# Minibinder variants against a Campylobacterales hydrogenase expression/formation protein

The starting design is a 76-residue minibinder that lays two helices against a mostly helical patch of its target, a hydrogenase expression/formation protein from Campylobacterales.

Target sequence: MSQKILILGIGNILFGDEGIGVHLAHYLKKNFSFFPSVDIVDGGTMAQQLIPLITSYEKVLILDCVSAKGVEIGSVYAFDFKDAPKEITWAGSAHEVEMLHTLRLTEFLGDLPKTFIVGLVPFVIGSETTFKLSSEMLNALETALKAIETQLNAWGVKMQRIDHIALECIAELSYKGF

Starting design: NKEIEEAIKQFLRFQNYTDEYVEMKIQEEIEAYENGEKSLEETLKKIAKLKERMEEFKQELKEYYTEKIKEIIKNQ

Predicted structure:
């Protein structure tokens, strides 16, 4: 009787570091196996359409960028949604606001599973588009992976590396989808 | 102002989505009743609670966007 666990990557890959959650989800999918297995989903930016998906799981690990006042780019936060650190704002990007309201609505209706967030502080690029991740975001990879593994271990899931595809390569593959 | 316009559009979209989501939940309750899974009393009580929670959330959205728009104005 395995628990039903979702890893959900959230972000807009058109805006550099704001796509980190999606890129990490793909990174995990290509480079690791999980025992027992988990579902890994590219959630994009349409978080409210993801409520039926989220509510079908017992535990959800969200990968996203997070906004934190006075905190270095590439910093990694790991927290239960209900216990967010005070410096976390949800206002850095449209998709963060979408995620916040989606989780709050689900919580208000009593449908929200246990939800944990691994969030990285992005370099915000405004209105310009790029698929490139900042050097700070690339350097944060190992810290983010450790936070992810720690939480999955707490849920009884072991991660095993099966490949070494670079995060930069995974981000570039999003471009080729055109 | 484009930022204020976008905030208002986002607020309205989330209000509408909240209505749609709660209606879907209400339909699920009705189907459970029709399938014999719950009593009529349980069904009506849950629907009333869903509507109460919906209004609480809509008030939270209103407060959030009110403060967001004030901040946009302050930073112009």
């Amino acid at each position: 009787m395995s628990q039903k666990i979702l890893i959900l990557g959230i972000g807009n890959i058109l805006f550099g570091d704001e796509g980190i959650g999606v890129h990490l989800a793909h990174y995990l999918k290509k480079n690791f196996s999980f025992f027992p297995s988990v579902d890994i989903v590219d959630g994009g930016t349409m978080a409210q359409q993801l409520i039926p998906l989220i509510t079908s799981y017992e535990k959800v690990l969200i990968l996203d960028c997070v906004s934190a006042k006075g905190v270095e780019i590439g910093s990694v936060y790991a927290f239960d949604f209900k216990d967010a650190p005070k410096e976390i704002t949800w206002a850095g990007s449209a998709h963060e606001v979408e995620m916040l309201h989606t989780l709050r609505l689900t919580e208000f209706l009593g449908d929200l599973p246990k939800t944990f967030i691994v969030g990285l502080v992005p370099f915000v690029i405004g209105s310009e588009t790029t698929f490139k991740l900042s050097s700070e975001m690339l350097n944060a990879l190992e810290t983010a992976l450790k936070a992810i593994e720690t939480q999955l271990n707490a849920w009884g899931v072991k991660m095993q590396r099966i490949d070494h595809i670079a995060l930069e390569c995974i981000a570039e593959l999003s471009y080729k989808g055109f | 102002n484009k930022e204020i316009e976008e905030a208002i559009k986002q607020f309205l979209r989330f209000q509408n989505y909240t209505d749609e989501y709660v209606e879907m939940k209400i339909q699920e309750e009705i189907e459970a009743y029709e399938n014999g899974e719950k009593s009529l009393e349980e069904t009506l009580k849950k629907i009333a609670k869903l509507k109460e929670r919906m209004e609480e959330f809509k008030q939270e959205l209103k407060e959030y966007y009110t403060e967001k728009i004030k901040e946009i104005i302050k930073n112009q």

From binder helix 1, Phe14, Tyr17, Tyr21 and Val22 cover a surface formed by target Gln48, Ile51, Glu98, His101, Leu105 and Leu109. At either end, binder Arg13 and Lys25 form salt bridges with target Glu98 and Asp111, respectively. From helix 2, Phe57 rests on target His101, Arg104, Leu105 and Phe108, while neighboring side chains extend the interface to target Val97.

All structures and binding outcomes here are computed rather than measured. Each trial mutates the baseline, meaning the best design so far.

## Trial 1: Y65H

With Y65H in place, predicted binding stays about level. Binder Tyr65 leans on target His101, whereas the histidine finds no lasting partner. Binder Tyr64 also loses its packing on that residue, but binder Thr18 gains a hydrogen bond to it, and binder Phe14 reaches target Val97. These shifts may offset one another. The baseline keeps Tyr65.

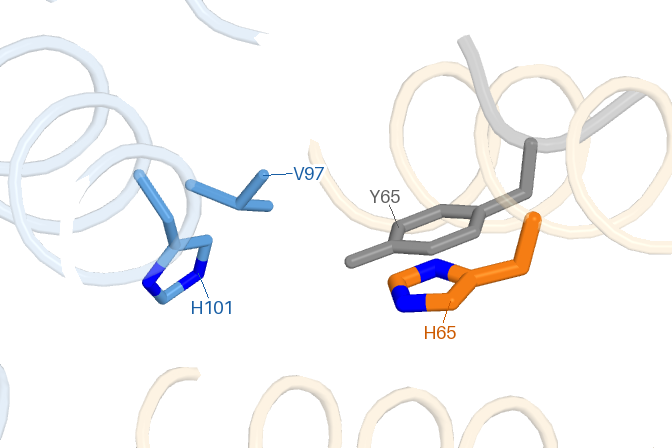
Y65H beside target Val97 and His101, with the old side chain gray, the new one orange and target residues blue. In every panel, a dashed line is a polar contact in that particular model; only those that persist from model to model count as bonds in the text.

## Trial 2: F57V

With F57V, the design likely ranks below the baseline in predicted binding. Binder Phe57 spans the target helix from His101 to Phe108, and a short, branched valine probably cannot cover that surface. The variant has no reliable placement on the target, so its contacts are unknown. Phe57 stays.

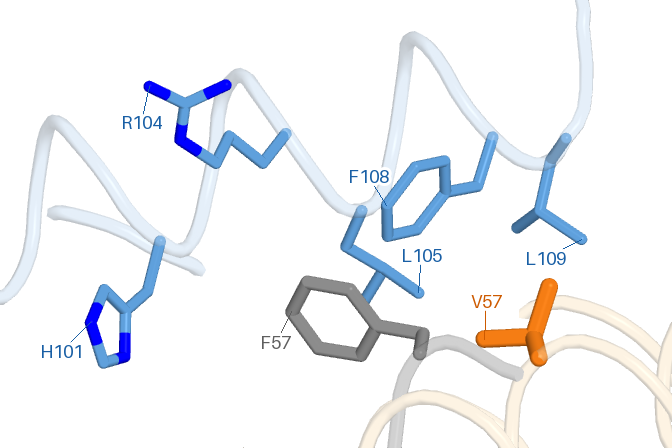
F57V with target His101, Arg104, Leu105, Phe108 and Leu109.

## Trial 3: Y21F and F57Y

Per the model, Y21F with F57Y probably lowers affinity for the target. The first mutation removes the hydroxyl from binder Tyr21, a hydrogen-bond partner of target Asp111. The second adds a hydroxyl to the ring lying against target Leu105 and Phe108. Either could be costly, but the bound arrangement is uncertain and their effects cannot be separated. Neither is kept.

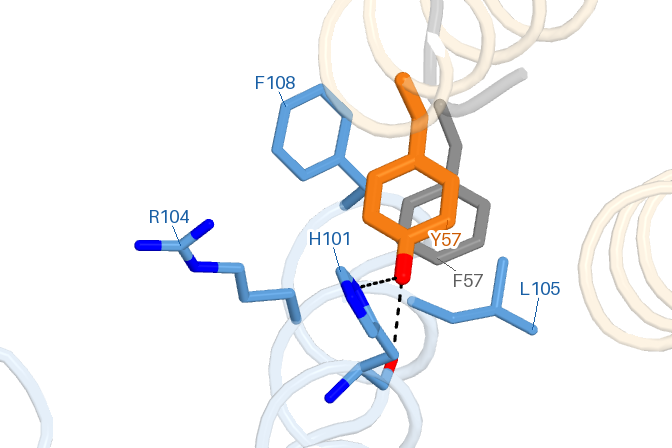
F57Y with target His101, Arg104, Leu105 and Phe108.

## Trial 4: F14W

For F14W, the model expects binding to rise sharply. Binder Phe14 sits against target Gln48, Glu98 and His101. Tryptophan keeps those contacts, reaches target Thr102 and forms a hydrogen bond with Glu98. The larger indole probably fills this site more completely, and its NH offers the acidic target residue a donor that a phenyl ring lacks. F14W joins the baseline.

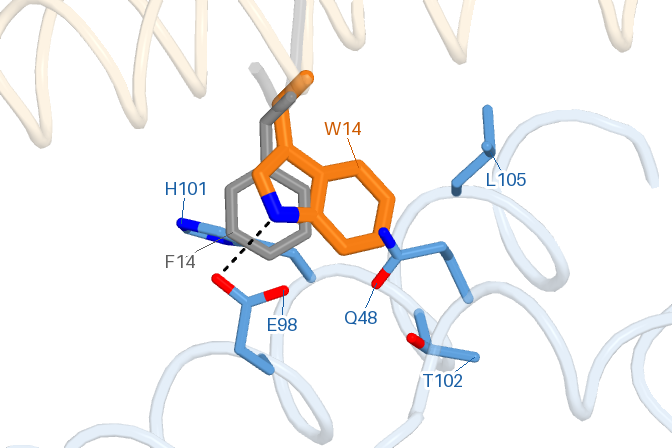
F14W among target Gln48, Glu98, His101, Thr102 and Leu105.

## Trial 5: K25I and R53E

With K25I and R53E in place, the binder is predicted to underperform the baseline by a wide margin. Binder Lys25 pairs with target Asp111, while isoleucine only grazes target Leu109. Binder Arg53 lies against target Phe108 and hydrogen-bonds to its backbone, while glutamate hardly meets Phe108 or Leu109. Losing both polar links plausibly loosens this end of the interface, though each mutation's share is unknown. Both are dropped.

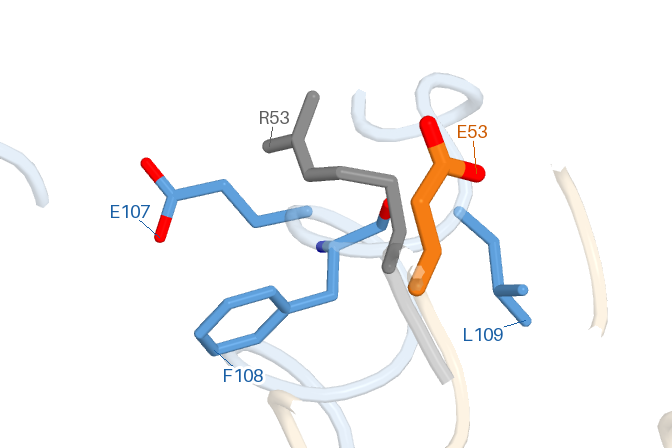
R53E near target Glu107, Phe108 and Leu109.

## Trial 6: L50V

With L50V, the modelled association with the target seems to deteriorate. Leucine and valine at binder position 50 both make only glancing contact with target Leu109, so the contacts do not explain the result. Valine branches at its beta carbon and may suit helix 2 less well. Leu50 remains.

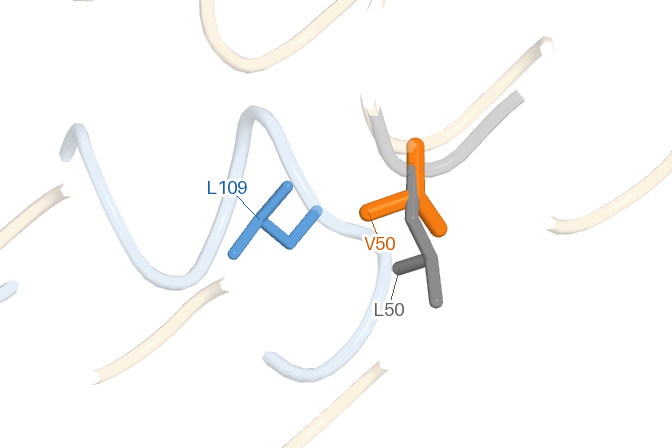
L50V next to target Leu109.

## Trial 7: Y64E

With Y64E in place, predicted binding falls steeply. Binder Tyr64 covers target Val97 and His101. Glutamate gives up Val97, although it packs against and hydrogen-bonds to His101 and forms a salt bridge with target Arg104. Meanwhile, target His101 loses its packing with binder Phe57 and a hydrogen bond with binder Tyr65. The new polar contacts apparently cannot replace this aromatic cluster, and the baseline keeps Tyr64.

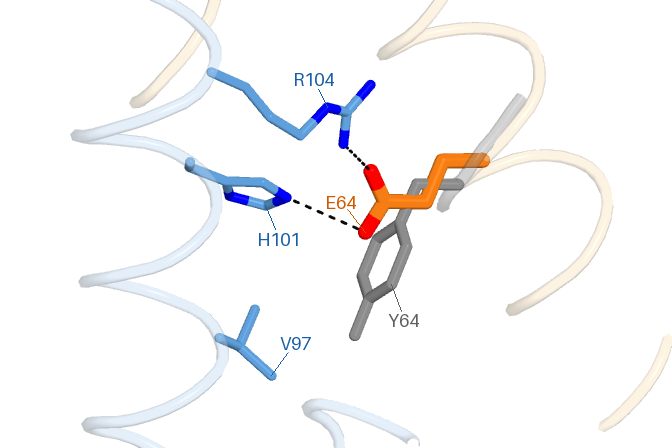
Y64E with target Val97, His101 and Arg104.

## Trial 8: L50I

With L50I, the design likely ranks below the baseline in computed binding. Like binder Leu50, isoleucine just brushes target Leu109, and binder Arg13 even gains a hydrogen bond to target Gln48, so the contacts again leave the loss unexplained. Isoleucine shares valine's beta branch, which suggests a cost to the binder's own helix or internal packing. The mutation is not kept.

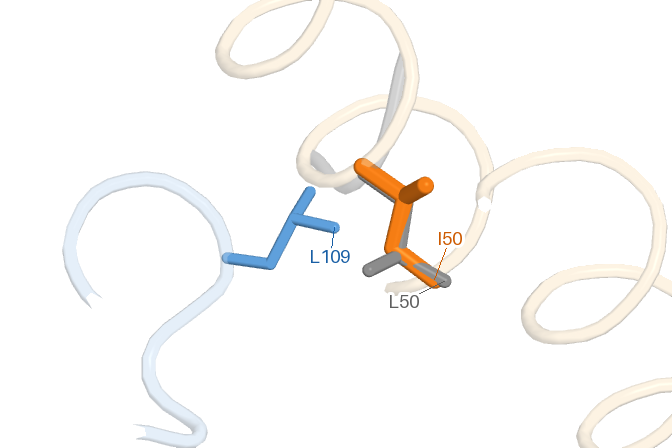
L50I next to target Leu109.

## Trial 9: W14S and F57Q

Per the model, W14S with F57Q probably lowers affinity greatly. Binder Trp14 and Phe57 meet target His101 from different helices, and together cover the target from Glu98 to Phe108. Smaller polar side chains presumably strip away much of this central packing, although the variant cannot be placed with enough certainty to read its contacts. Both aromatic residues stay.

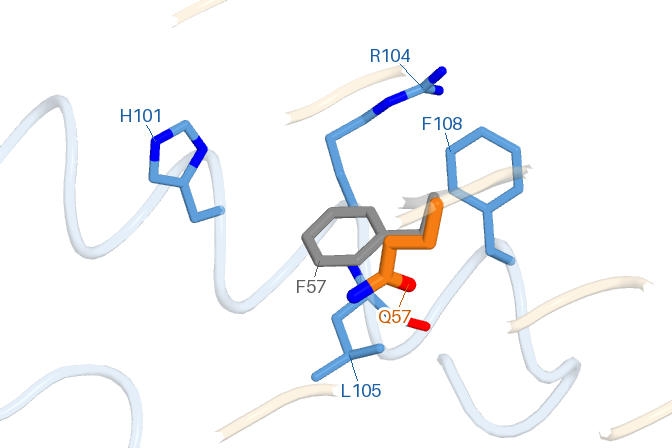
F57Q, laid onto the baseline's pose, with target His101, Arg104, Leu105 and Phe108.

## Trial 10: W14T

For W14T, the model expects binding to fall a long way. Threonine still touches target His101 but loses the tryptophan's contacts with target Gln48, Glu98 and Thr102, including the hydrogen bond. New packing by binder Gln10 on target Val97 and binder Thr18 on target Leu105 does not compensate. A hydrogen-bond donor here seems of little use without the ring's reach and bulk. Trp14 is retained.

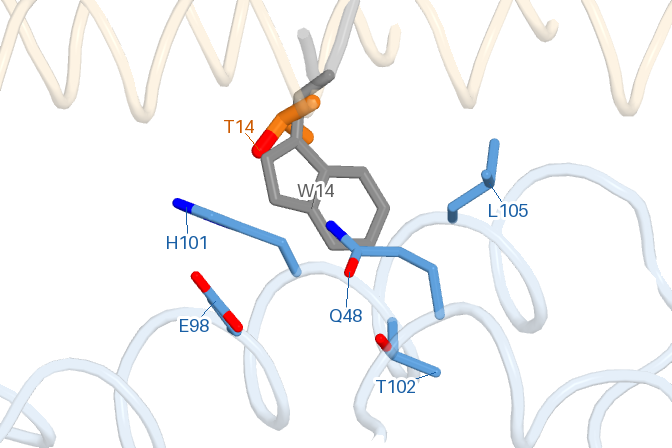
W14T among target Gln48, Glu98, His101, Thr102 and Leu105.

## Trial 11: E56M and Y64L

With E56M and Y64L in place, the binder is expected to underperform the baseline. Methionine at binder position 56 meets target Phe108, as glutamate does, and binder Arg53 gains contact with target Leu109. Leucine at binder position 64, however, loses target Val97 and scarcely reaches His101. The missing ring is a plausible cause, but neither mutation is tried alone. The baseline is unchanged.

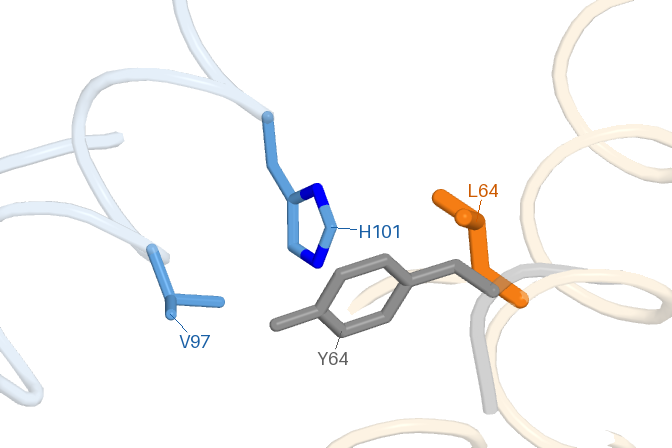
Y64L beside target Val97 and His101.

## Trial 12: Y17V and E56A

With Y17V and E56A, the modelled association with the target seems to improve. Binder Tyr17 lies against target Gln48, Ile51 and Leu105 and hydrogen-bonds to the Gln48 backbone, whereas valine keeps only the Gln48 packing. Binder Ala56 preserves the contact with target Phe108, and binder Arg53 adds one with target Leu109.

These contacts do not readily explain the gain. Alanine may stabilize helix 2, or smaller side chains may let the surfaces settle together, but neither mutation can be credited alone. Both join the baseline.

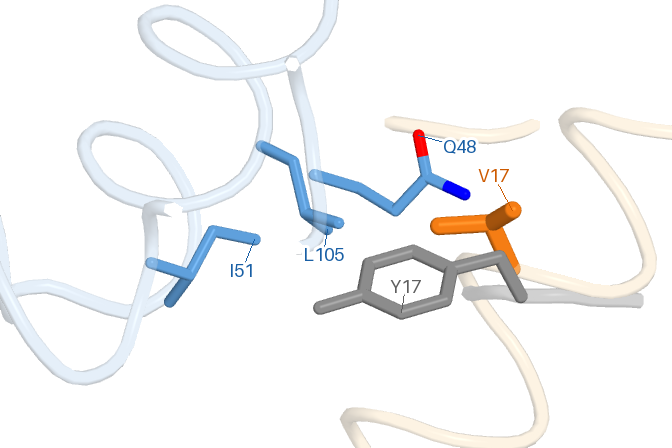
Y17V with target Gln48, Ile51 and Leu105.

## Trial 13: Y64F

With Y64F in place, predicted binding stays roughly level. Phenylalanine covers target Val97 and His101 just as binder Tyr64 does. Taken with the glutamate and leucine variants, this suggests that the ring matters here and the hydroxyl is dispensable. With no clear gain, the baseline keeps tyrosine.

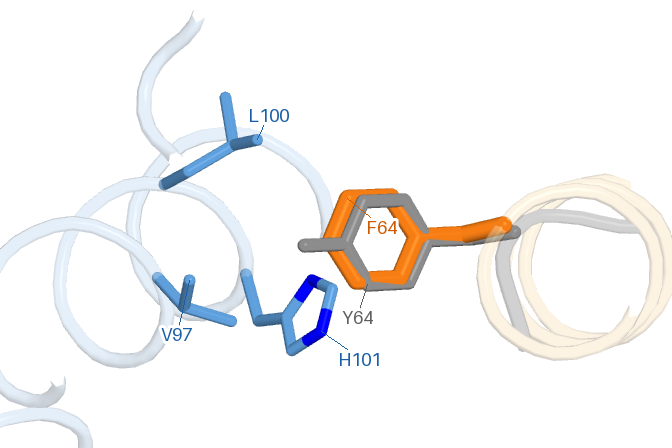
Y64F beside target Val97, Leu100 and His101.

## Trial 14: A56L and E60K

With A56L and E60K, the design likely ranks below the baseline in predicted binding. Both binder positions still touch target Phe108, but the salt bridge between binder Glu60 and target Arg104 disappears. Placing a positive lysine near that arginine may explain the decline, though the added bulk at position 56 could contribute. Neither mutation is carried forward.

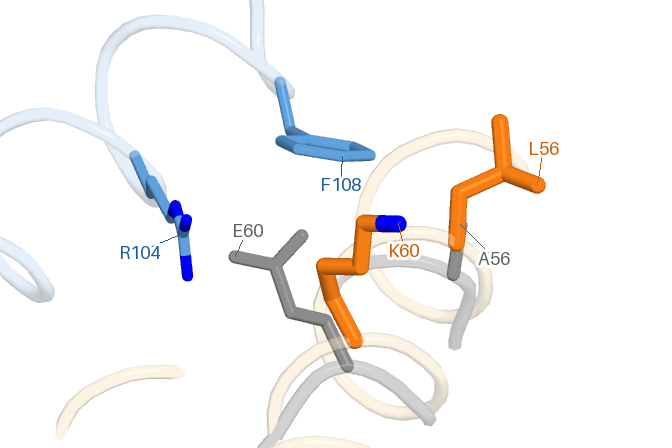
E60K and A56L with target Arg104 and Phe108.

## Trial 15: Y21M and E60L

Per the model, Y21M with E60L probably causes a large drop in affinity. Methionine at binder position 21 keeps target Ile51 and Leu105 but loses Leu109 and the hydrogen bond to Asp111. Leucine at binder position 60 lies against target Arg104 and Phe108 but cannot form the salt bridge. Binder Lys25 gains contact with target Leu109, yet nonpolar packing seems a poor substitute for what the pair removes. Both mutations are discarded.

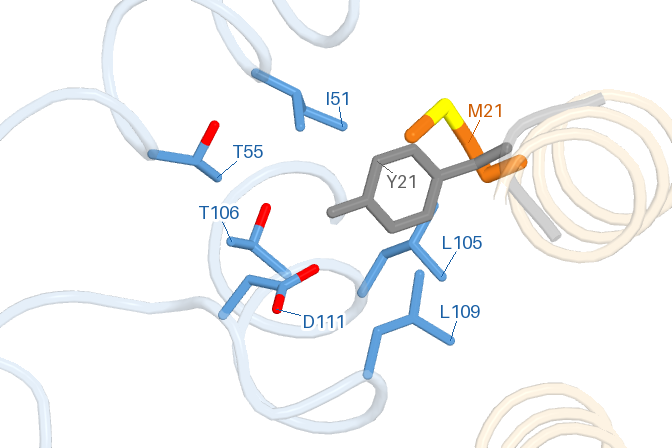
Y21M among target Ile51, Thr55, Leu105, Thr106, Leu109 and Asp111.

## The design with F14W, Y17V and E56A

The best design in the series carries F14W, Y17V and E56A. It is predicted to bind far better than the starting design, and its interface is modelled with confidence.

Final design: NKEIEEAIKQFLRWQNVTDEYVEMKIQEEIEAYENGEKSLEETLKKIAKLKERMEAFKQELKEYYTEKIKEIIKNQ

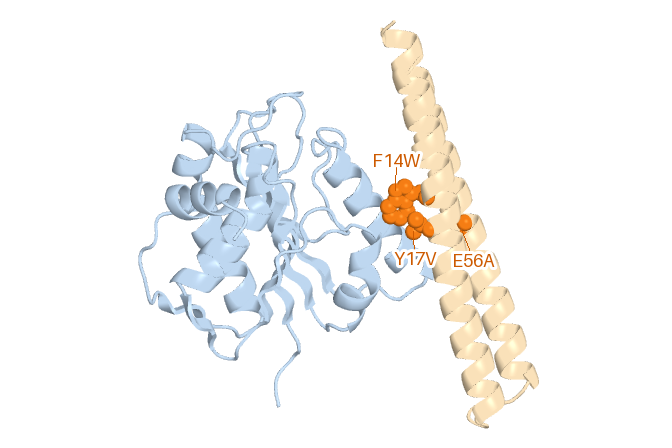
The whole final complex, with the target pale blue, the binder pale orange and the side chains at F14W, Y17V and E56A as orange spheres.

## What this target wants from a binder

The predictions favor aromatic side chains along the target helix from Val97 to Phe108, gathered around His101. At binder position 14 they prefer tryptophan, which combines broad packing with a hydrogen bond to target Glu98. They favor phenylalanine at binder position 57 and accept tyrosine or phenylalanine at 64, while position 65 tolerates histidine.

Around this core, the favored designs keep polar partners: binder Tyr21 and Lys25 for target Asp111, binder Glu60 for target Arg104, and binder Arg53 for the target backbone around Phe108 and Leu109. Valine at binder position 17 and alanine at 56 do well together. All of these outer preferences rest on paired mutations, so they are less certain individually.

The predictions argue against small or nonaromatic residues in the core, beta-branched replacements for binder Leu50, and combinations that reverse or remove the charges in the flanking salt bridges.